The target is carbonic anhydrase from Rhabditida.

Target sequence: MTAHWSYDDSDEHGPQNWPGDAHGSFQSPVDICKESVKTVPREDPLKFVNYNRPIHGDLINNGHSIQFIPDKCIDTPEIYGGKLDQSYKLVQYHLHWAVDGAGSEHTVDGEGYVAELHLVHQGIEDPERLAVLAVFLDVNHNYKPLRQEFETLSHVIEPNTKRTIQNIVLEDKLPKDLSYVRYEGSLTTPPCSENVTWTVFTEPISITEEQLAALRTVKDASGTVLQKNCRPCQSLNGRQLFHVC

Starting minibinder sequence: MKKMSEEEFKERYKELQKKMEKLSPEKQYEISLAFYRLAYKLKKNPKNEGAQALLAEFFEEFAEELKKQ

Predicted complex (target, then binder):
């Protein structure tokens, strides 16, 4: 159980005072400075297992985010390849946003997107390792990638509520261009463990203005509108980012 | 096998970064991934003599890889 923490910079429990590994040297998220990234060819593509199959589970307001947790099944989606050190199985995905303009955790040249989706996978051989796919969200009129989540959202506005959701296809949540930025970092919430291989796709997927507005009505654990659930960008501390394309 | 101090680790890493600049971006990518994954193992168990030995061997293999470039 993690001690109480918040995203409020003025709170004694805000990001500067988070517990766990939050003060470590290899923290996430980070700013992606295009001049500083090194480009490498995608010789070992990411591979997706069962990303094209429907999965079912719960959409949950956990008081800090809107989170999908899949039902246990034999056909759990997996990723491997892409210079990952093992195969990883999906354990959940969730969203980051803010009521202001920028709501992504990772930024590009100091600029954020309106939201960010994290697909969290756990190592099959070493379950203490995580691999997270990050997908930026940008506004346009196509909302199919997250349609079911947003159709269900009104049932999970209040913290600690959940609603069953069906027929989720993870492939629909990936951008068409699978180029990405790769680095080693951390969870972006307490305990901020430094056990995450990050894959940040460079092409965004879509939400609509209507969907973004609905997301901005979600309440946090205190029962008030969640203002922001994005951790500030952390120092690279000498880490080199690689653009794999 | 001697335990690598934090200052020795930082100095060895700076030397690695300078030598990596002479390598192809693909090799730099492979070495970077291997380094941070090993650093994770050492952070979990700082007294892991096996992991410290692997880190030392990692720096030695990097030196050999540089000669091939």

All structures and binding outcomes described here are computed predictions, and none has been measured.

## Candidate 1: R37W and Y40H

With R37W and Y40H in the binder's second helix, computed binding drops sharply. In the starting design, binder Arg37 forms a salt bridge with target Glu184 and a hydrogen bond to the backbone of target Lys83, while binder Tyr40 rests against target Arg129 and Asn195. The altered binder cannot be placed reliably, so its contacts are unknown. Losing the arginine's polar bonds is a plausible cause, but either substitution could be responsible. The starting design is kept.

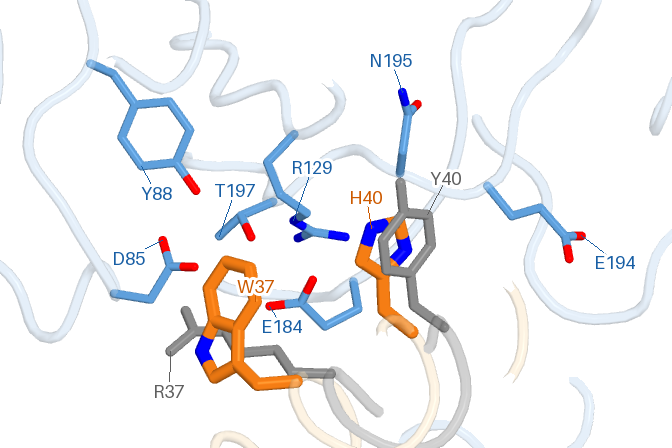
R37W and Y40H near target Asp85, Arg129, Glu184 and Asn195, with old side chains in gray, new ones in orange and target residues in blue. In every panel, a dashed line is a polar contact in that particular model; the discussion ignores those that don't recur across predictions.

## Candidate 2: K43R

K43R, also in helix 2, leaves computed binding essentially unchanged. Arginine keeps the lysine's salt bridge to target Glu194, adds a hydrogen bond to that residue's backbone and reaches target Phe26. The extra contacts bring no clear gain, suggesting that the shared positive charge is enough. Binder Lys43 stays.

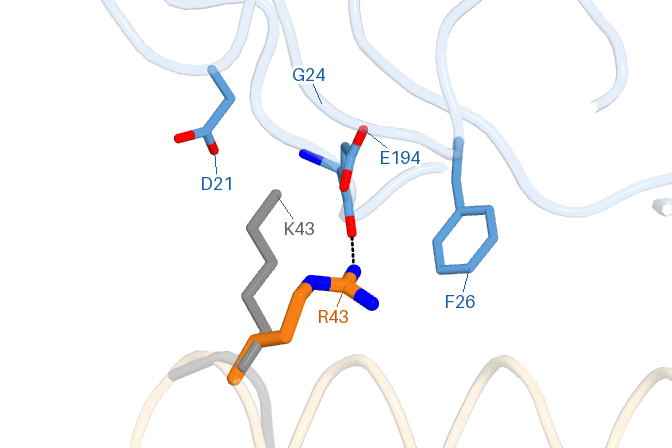
K43R beside target Asp21, Gly24, Phe26 and Glu194.

## Candidate 3: K10L and E61D

When K10L in helix 1 is paired with E61D in helix 3, the modelled interface improves. Binder Lys10 has no lasting contact with the target, whereas leucine settles against target Ser25 and Phe26. Binder position 61 makes no steady contact with either side chain. Covering an aromatic ring with a nonpolar group is the likelier explanation, although neither substitution is tested alone. Both are carried forward.

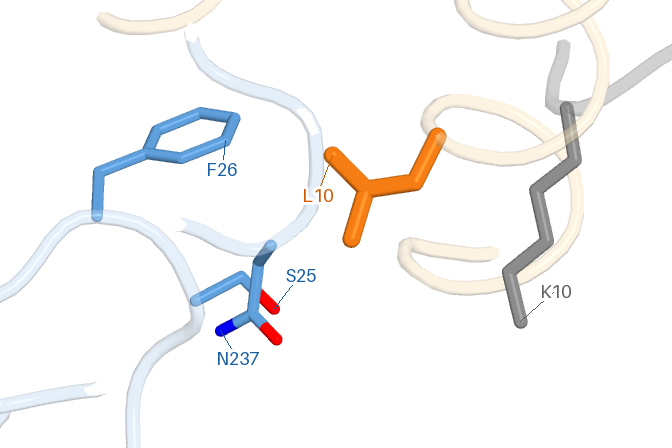
K10L with target Ser25, Phe26 and Asn237.

## Candidate 4: E26K and Y36R

The helix 2 pair E26K and Y36R is disfavored relative to the best design so far. Binder Glu26 sits near the like charge of target Glu43, and lysine turns this into a salt bridge. Binder Tyr36 lies against target Phe26, Glu184 and Arg239, but arginine loses the Arg239 contact. Removing the ring and bringing a positive charge near that arginine may cost more than the new bridge returns. Neither substitution is kept.

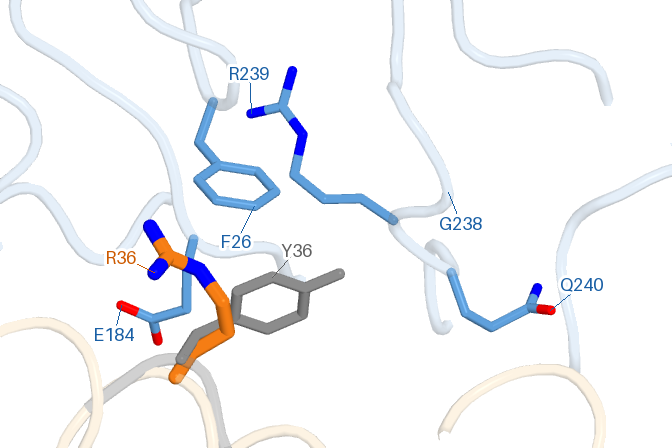
Y36R among target Phe26, Glu184 and Arg239.

## Candidate 5: P25T and K43R

Combining P25T with K43R makes little difference to the calculation. Binder Pro25, in helix 2, only grazes the target's strands, while threonine fits against target Lys38, Val40 and Phe242. Binder Arg43 again pairs with target Glu194. The contacts do not explain why the closer fit earns nothing, and the best design so far stands.

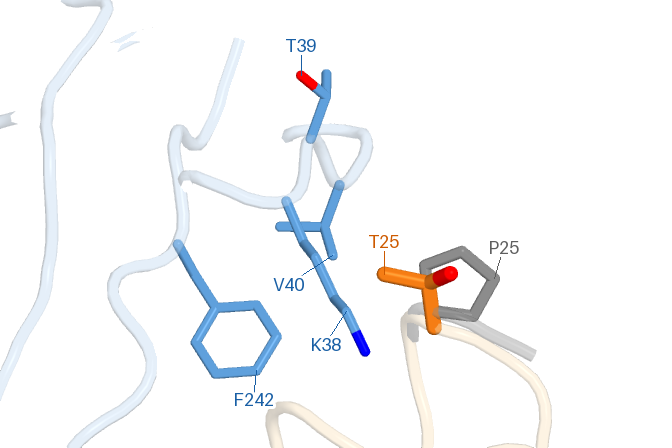
P25T facing target Lys38, Thr39, Val40 and Phe242.

## Candidate 6: E21D and P25V

E21D and P25V together raise computed binding. In helix 1, binder Asp21 preserves the glutamate's salt bridge to target Lys38. Binder Val25 replaces the proline's glancing touch with packing against target Lys38, Val40 and Phe242. Elsewhere, binder Leu33 and Arg37 gain packing against target Glu184, and binder Lys43 gains a salt bridge to the target's own Asp21.

Valine resembles threonine in shape but has a methyl in place of the hydroxyl, which may suit this largely nonpolar patch better. The accompanying substitutions differ, however, so the comparison is only suggestive. E21D and P25V both join the best design so far.

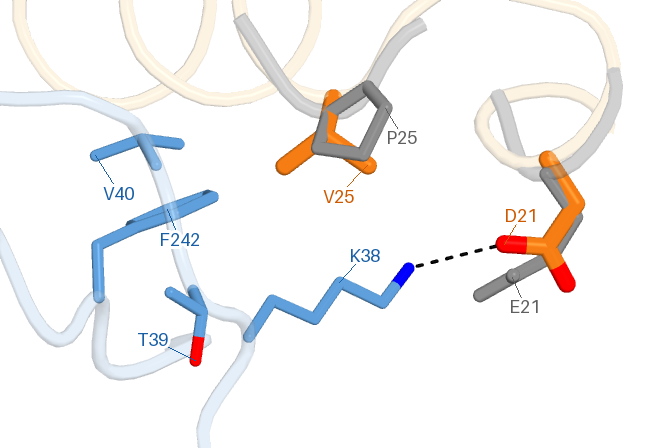
P25V and E21D near target Lys38, Val40 and Phe242.

## Candidate 7: E26M, Q28M and Y36I

Under E26M, Q28M and Y36I, the modelled interface deteriorates severely. Binder Met26 removes the like-charge pairing with target Glu43, but Met28 loses the hydrogen bond that binder Gln28 makes to target Lys38. The salt bridge from binder Asp21 to that lysine also disappears. Binder Ile36 touches the same residues as tyrosine, though without a flat ring. Lost polar bonds and a poorer shape may both contribute, and all three substitutions are discarded.

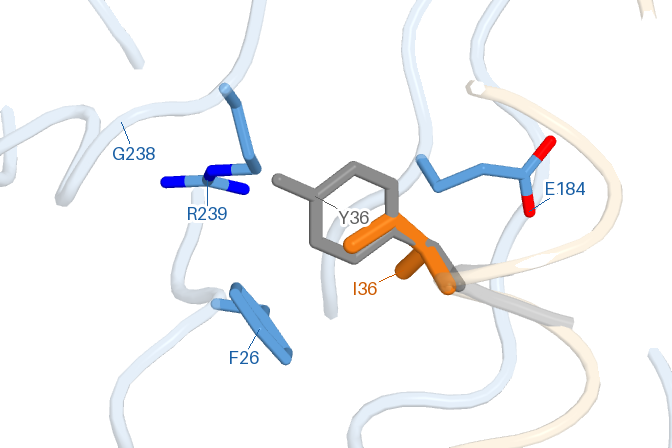
Y36I with target Phe26, Glu184, Gly238 and Arg239.

## Candidate 8: Q28M and Y40L

A binder carrying Q28M and Y40L is far less likely to bind, by the model. Target Lys38 again loses its hydrogen bond with binder position 28 and its salt bridge with binder Asp21. Binder Tyr40 now lies against target Glu194 and Asn195, and leucine trades the Asn195 contact for target Phe26. The repeated loss suggests that target Lys38 needs polar partners, though removing the ring may also matter. The pair is dropped.

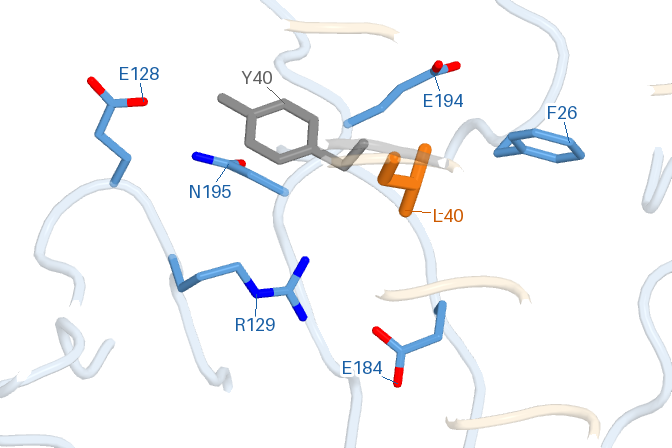
Y40L near target Phe26, Glu194 and Asn195.

## Candidate 9: D21S and Y40V

With D21S and Y40V, computed binding goes down. The short, neutral serine cannot sustain the salt bridge to target Lys38, and valine keeps the tyrosine's contact with target Glu194 but misses Asn195. Either loss could account for the decline, and neither substitution is retained.

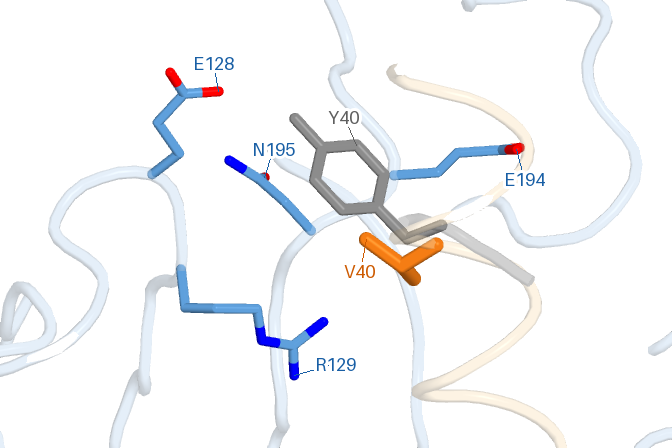
Y40V alongside target Glu128, Arg129, Glu194 and Asn195.

## Candidate 10: L33W and Y40G

L33W with Y40G is strongly disfavored by the calculation. Binder Leu33, in helix 2, nestles against target Lys83, Arg182 and Glu184, but the candidate has no dependable bound structure to compare. Tryptophan may be too bulky for that site, while glycine removes the tyrosine's packing and tends to destabilize helices. Both are set aside.

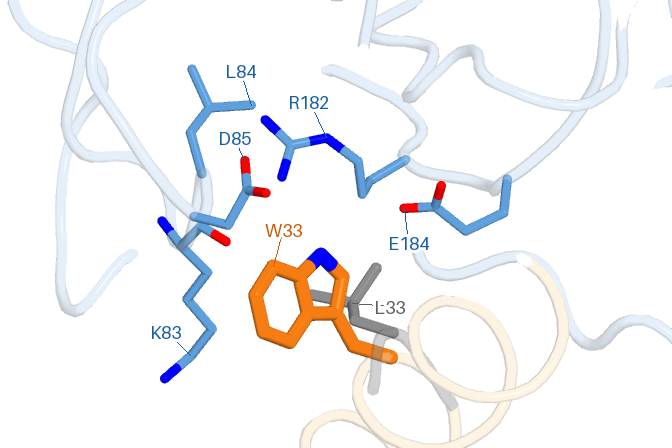
L33W beside target Lys83, Arg182 and Glu184.

## Candidate 11: L33V

L33V alone lowers computed binding. Of the leucine's neighbors, the shorter valine only brushes target Lys83. One helical turn away, binder Arg37 also loses its packing and salt bridge with target Glu184. Leucine's reach therefore seems both to fill its own site and to support a nearby interaction, and binder Leu33 remains.

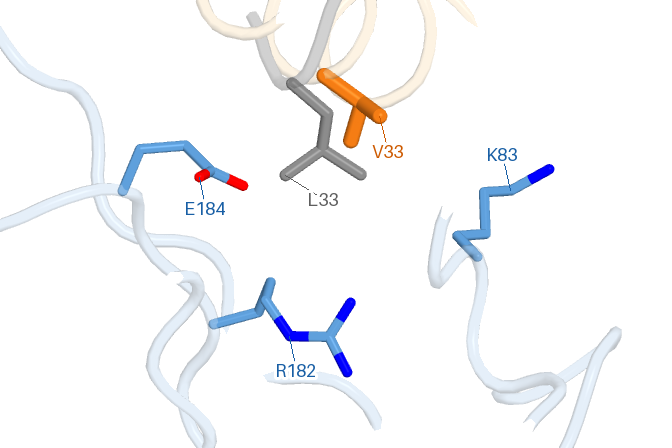
L33V facing target Lys83, Arg182 and Glu184.

## Candidate 12: Q28F and E30Q

After Q28F and E30Q, the modelled interface deteriorates. Phenylalanine spreads across target Lys38, Gln240 and Phe242 but cannot make the glutamine's hydrogen bond to Lys38. At binder position 30, in helix 2, neutralizing the acid reduces a salt bridge with target Lys83 to a faint contact. Added packing apparently fails to repay the polar losses, and the candidate is rejected.

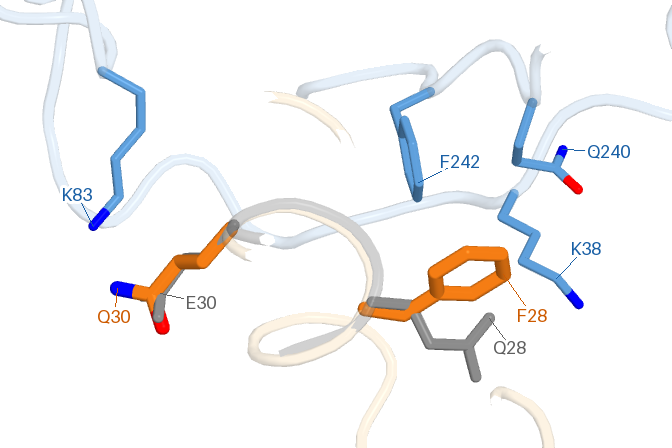
Q28F and E30Q with target Lys38, Lys83, Gln240 and Phe242.

## Candidate 13: K19E

K19E, a charge reversal in helix 1, is favored by the calculation. Neither side chain makes a persistent contact with the target, and the only contact change is that binder Lys43 loses its salt bridge to target Asp21. The contacts do not explain the gain, though an effect on helix stability or overall charge is possible. K19E is carried forward.

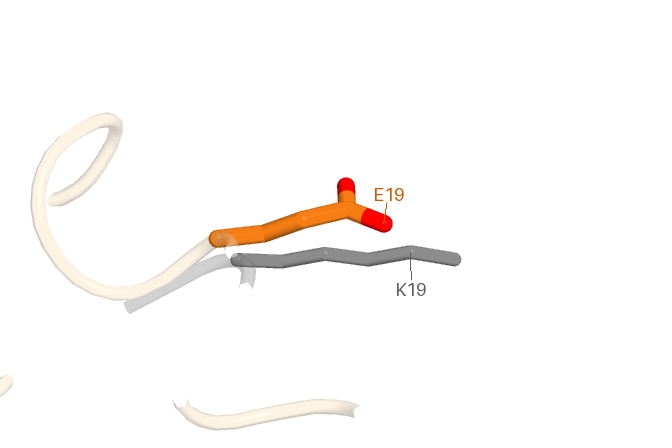
K19E on the binder, with no target residue close enough to be drawn.

## Candidate 14: E26M, E30I and Y36E

E26M, E30I and Y36E send computed binding steeply down. Methionine again relieves the like charge near target Glu43, but isoleucine gives up the salt bridge to target Lys83. Binder Glu36 keeps the tyrosine's neighbors while placing an acid against target Glu184, and binder Tyr29 loses its hydrogen bond to target Arg182. Poorer charge matching at binder positions 30 and 36 is a reasonable inference, though the effects cannot be separated. None of the three is kept.

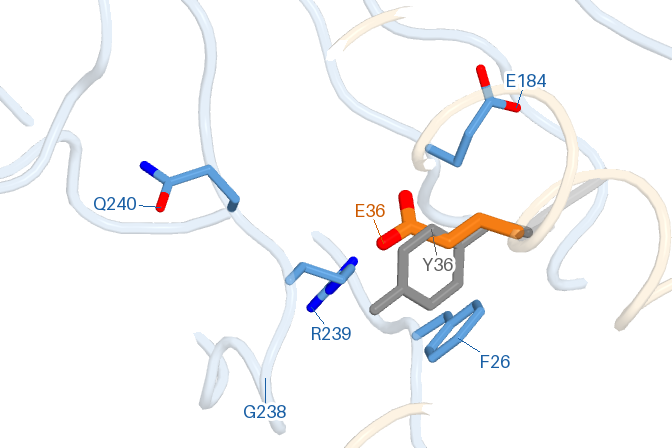
Y36E among target Phe26, Glu184 and Arg239.

## Candidate 15: F9Y, E30D and Y40F

The combination of F9Y, E30D and Y40F makes binding more likely, by the model. Binder position 9 has no steady target contact before or after, and binder Asp30 maintains the salt bridge to target Lys83. Binder Phe40 keeps the contact with target Glu194, leaves Asn195, and gains target Phe26, Glu184 and Gly185. Shedding the hydroxyl may let the ring sit more snugly, although Y40F is not tested alone. All three substitutions are adopted.

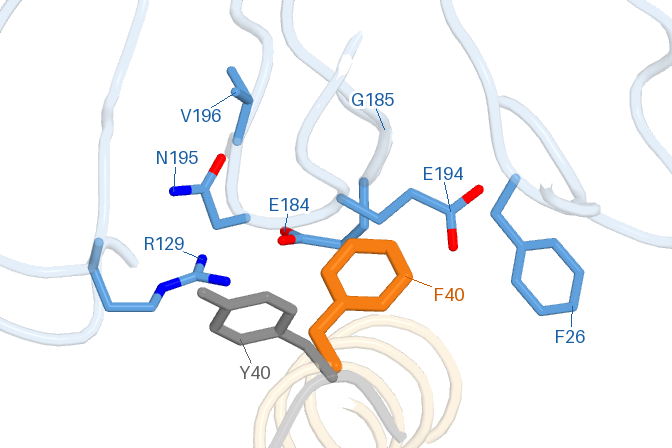
Y40F near target Phe26, Glu184, Gly185, Glu194 and Asn195.

## Candidate 16: Y36D

With Y36D alone, the modelled interface deteriorates greatly. Aspartate loses the tyrosine's contacts with target Phe26 and Arg239 and touches only Glu184, another acid. Binder Val25 also parts from target Phe242. This site appears to want a large, uncharged ring, a reading consistent with the earlier arginine, isoleucine and glutamate candidates. Binder Tyr36 is retained.

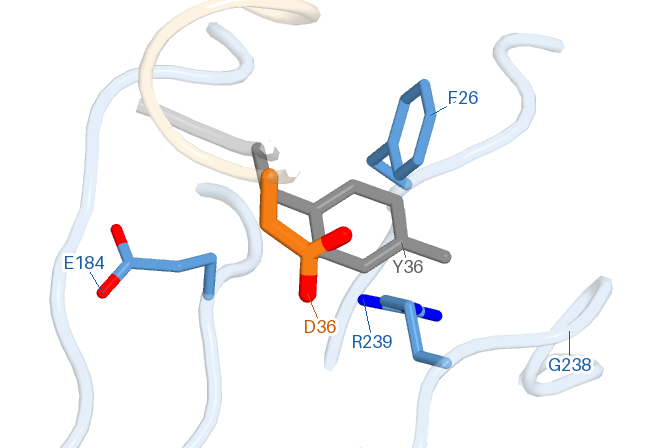
Y36D beside target Phe26, Glu184, Gly238 and Arg239.

## The final design

Candidate 15 is the best design overall. It carries F9Y, K10L, K19E, E21D, P25V, E30D, Y40F and E61D. Its interface is predicted with confidence, and its computed binding is far above that of the starting design.

Final sequence: MKKMSEEEYLERYKELQKEMDKLSVEKQYDISLAFYRLAFKLKKNPKNEGAQALLAEFFEDFAEELKKQ

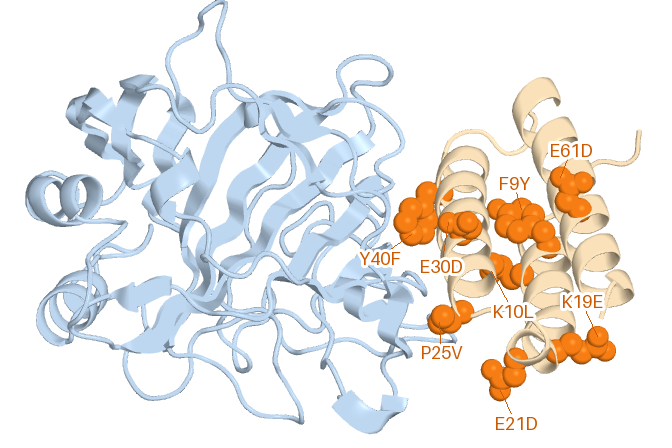
The final complex, with the target in pale blue, the binder in pale orange and side chains that differ from the start as orange spheres.

## What this target wants from a binder

The predictions favor an interface carried mainly by helix 2, covering two of the target's aromatic residues. Around target Phe26, they favor binder Leu10 and the uncharged rings of Tyr36 and Phe40. Around target Phe242, they favor a compact nonpolar residue such as binder Val25, alongside binder Tyr29 and Ser32, which are never varied. Between these patches, binder position 33 does best with the reach of leucine.

The favored designs also supply polar partners. Binder Asp21 and Gln28 engage target Lys38, and an acid at binder position 30 meets target Lys83. Binder Arg37, Lys43 and Lys44 pair with target Glu184, Glu194 and Glu128, respectively, with arginine serving about equally at position 43.

The clearest things to avoid, each tested alone, are valine at binder position 33 and aspartate at 36. Combined substitutions suggest that the predictions also disfavor losing the six-membered ring at 36 or 40, introducing tryptophan at 33 or 37, and depriving target Lys38 or Lys83 of polar partners, even in exchange for more packing.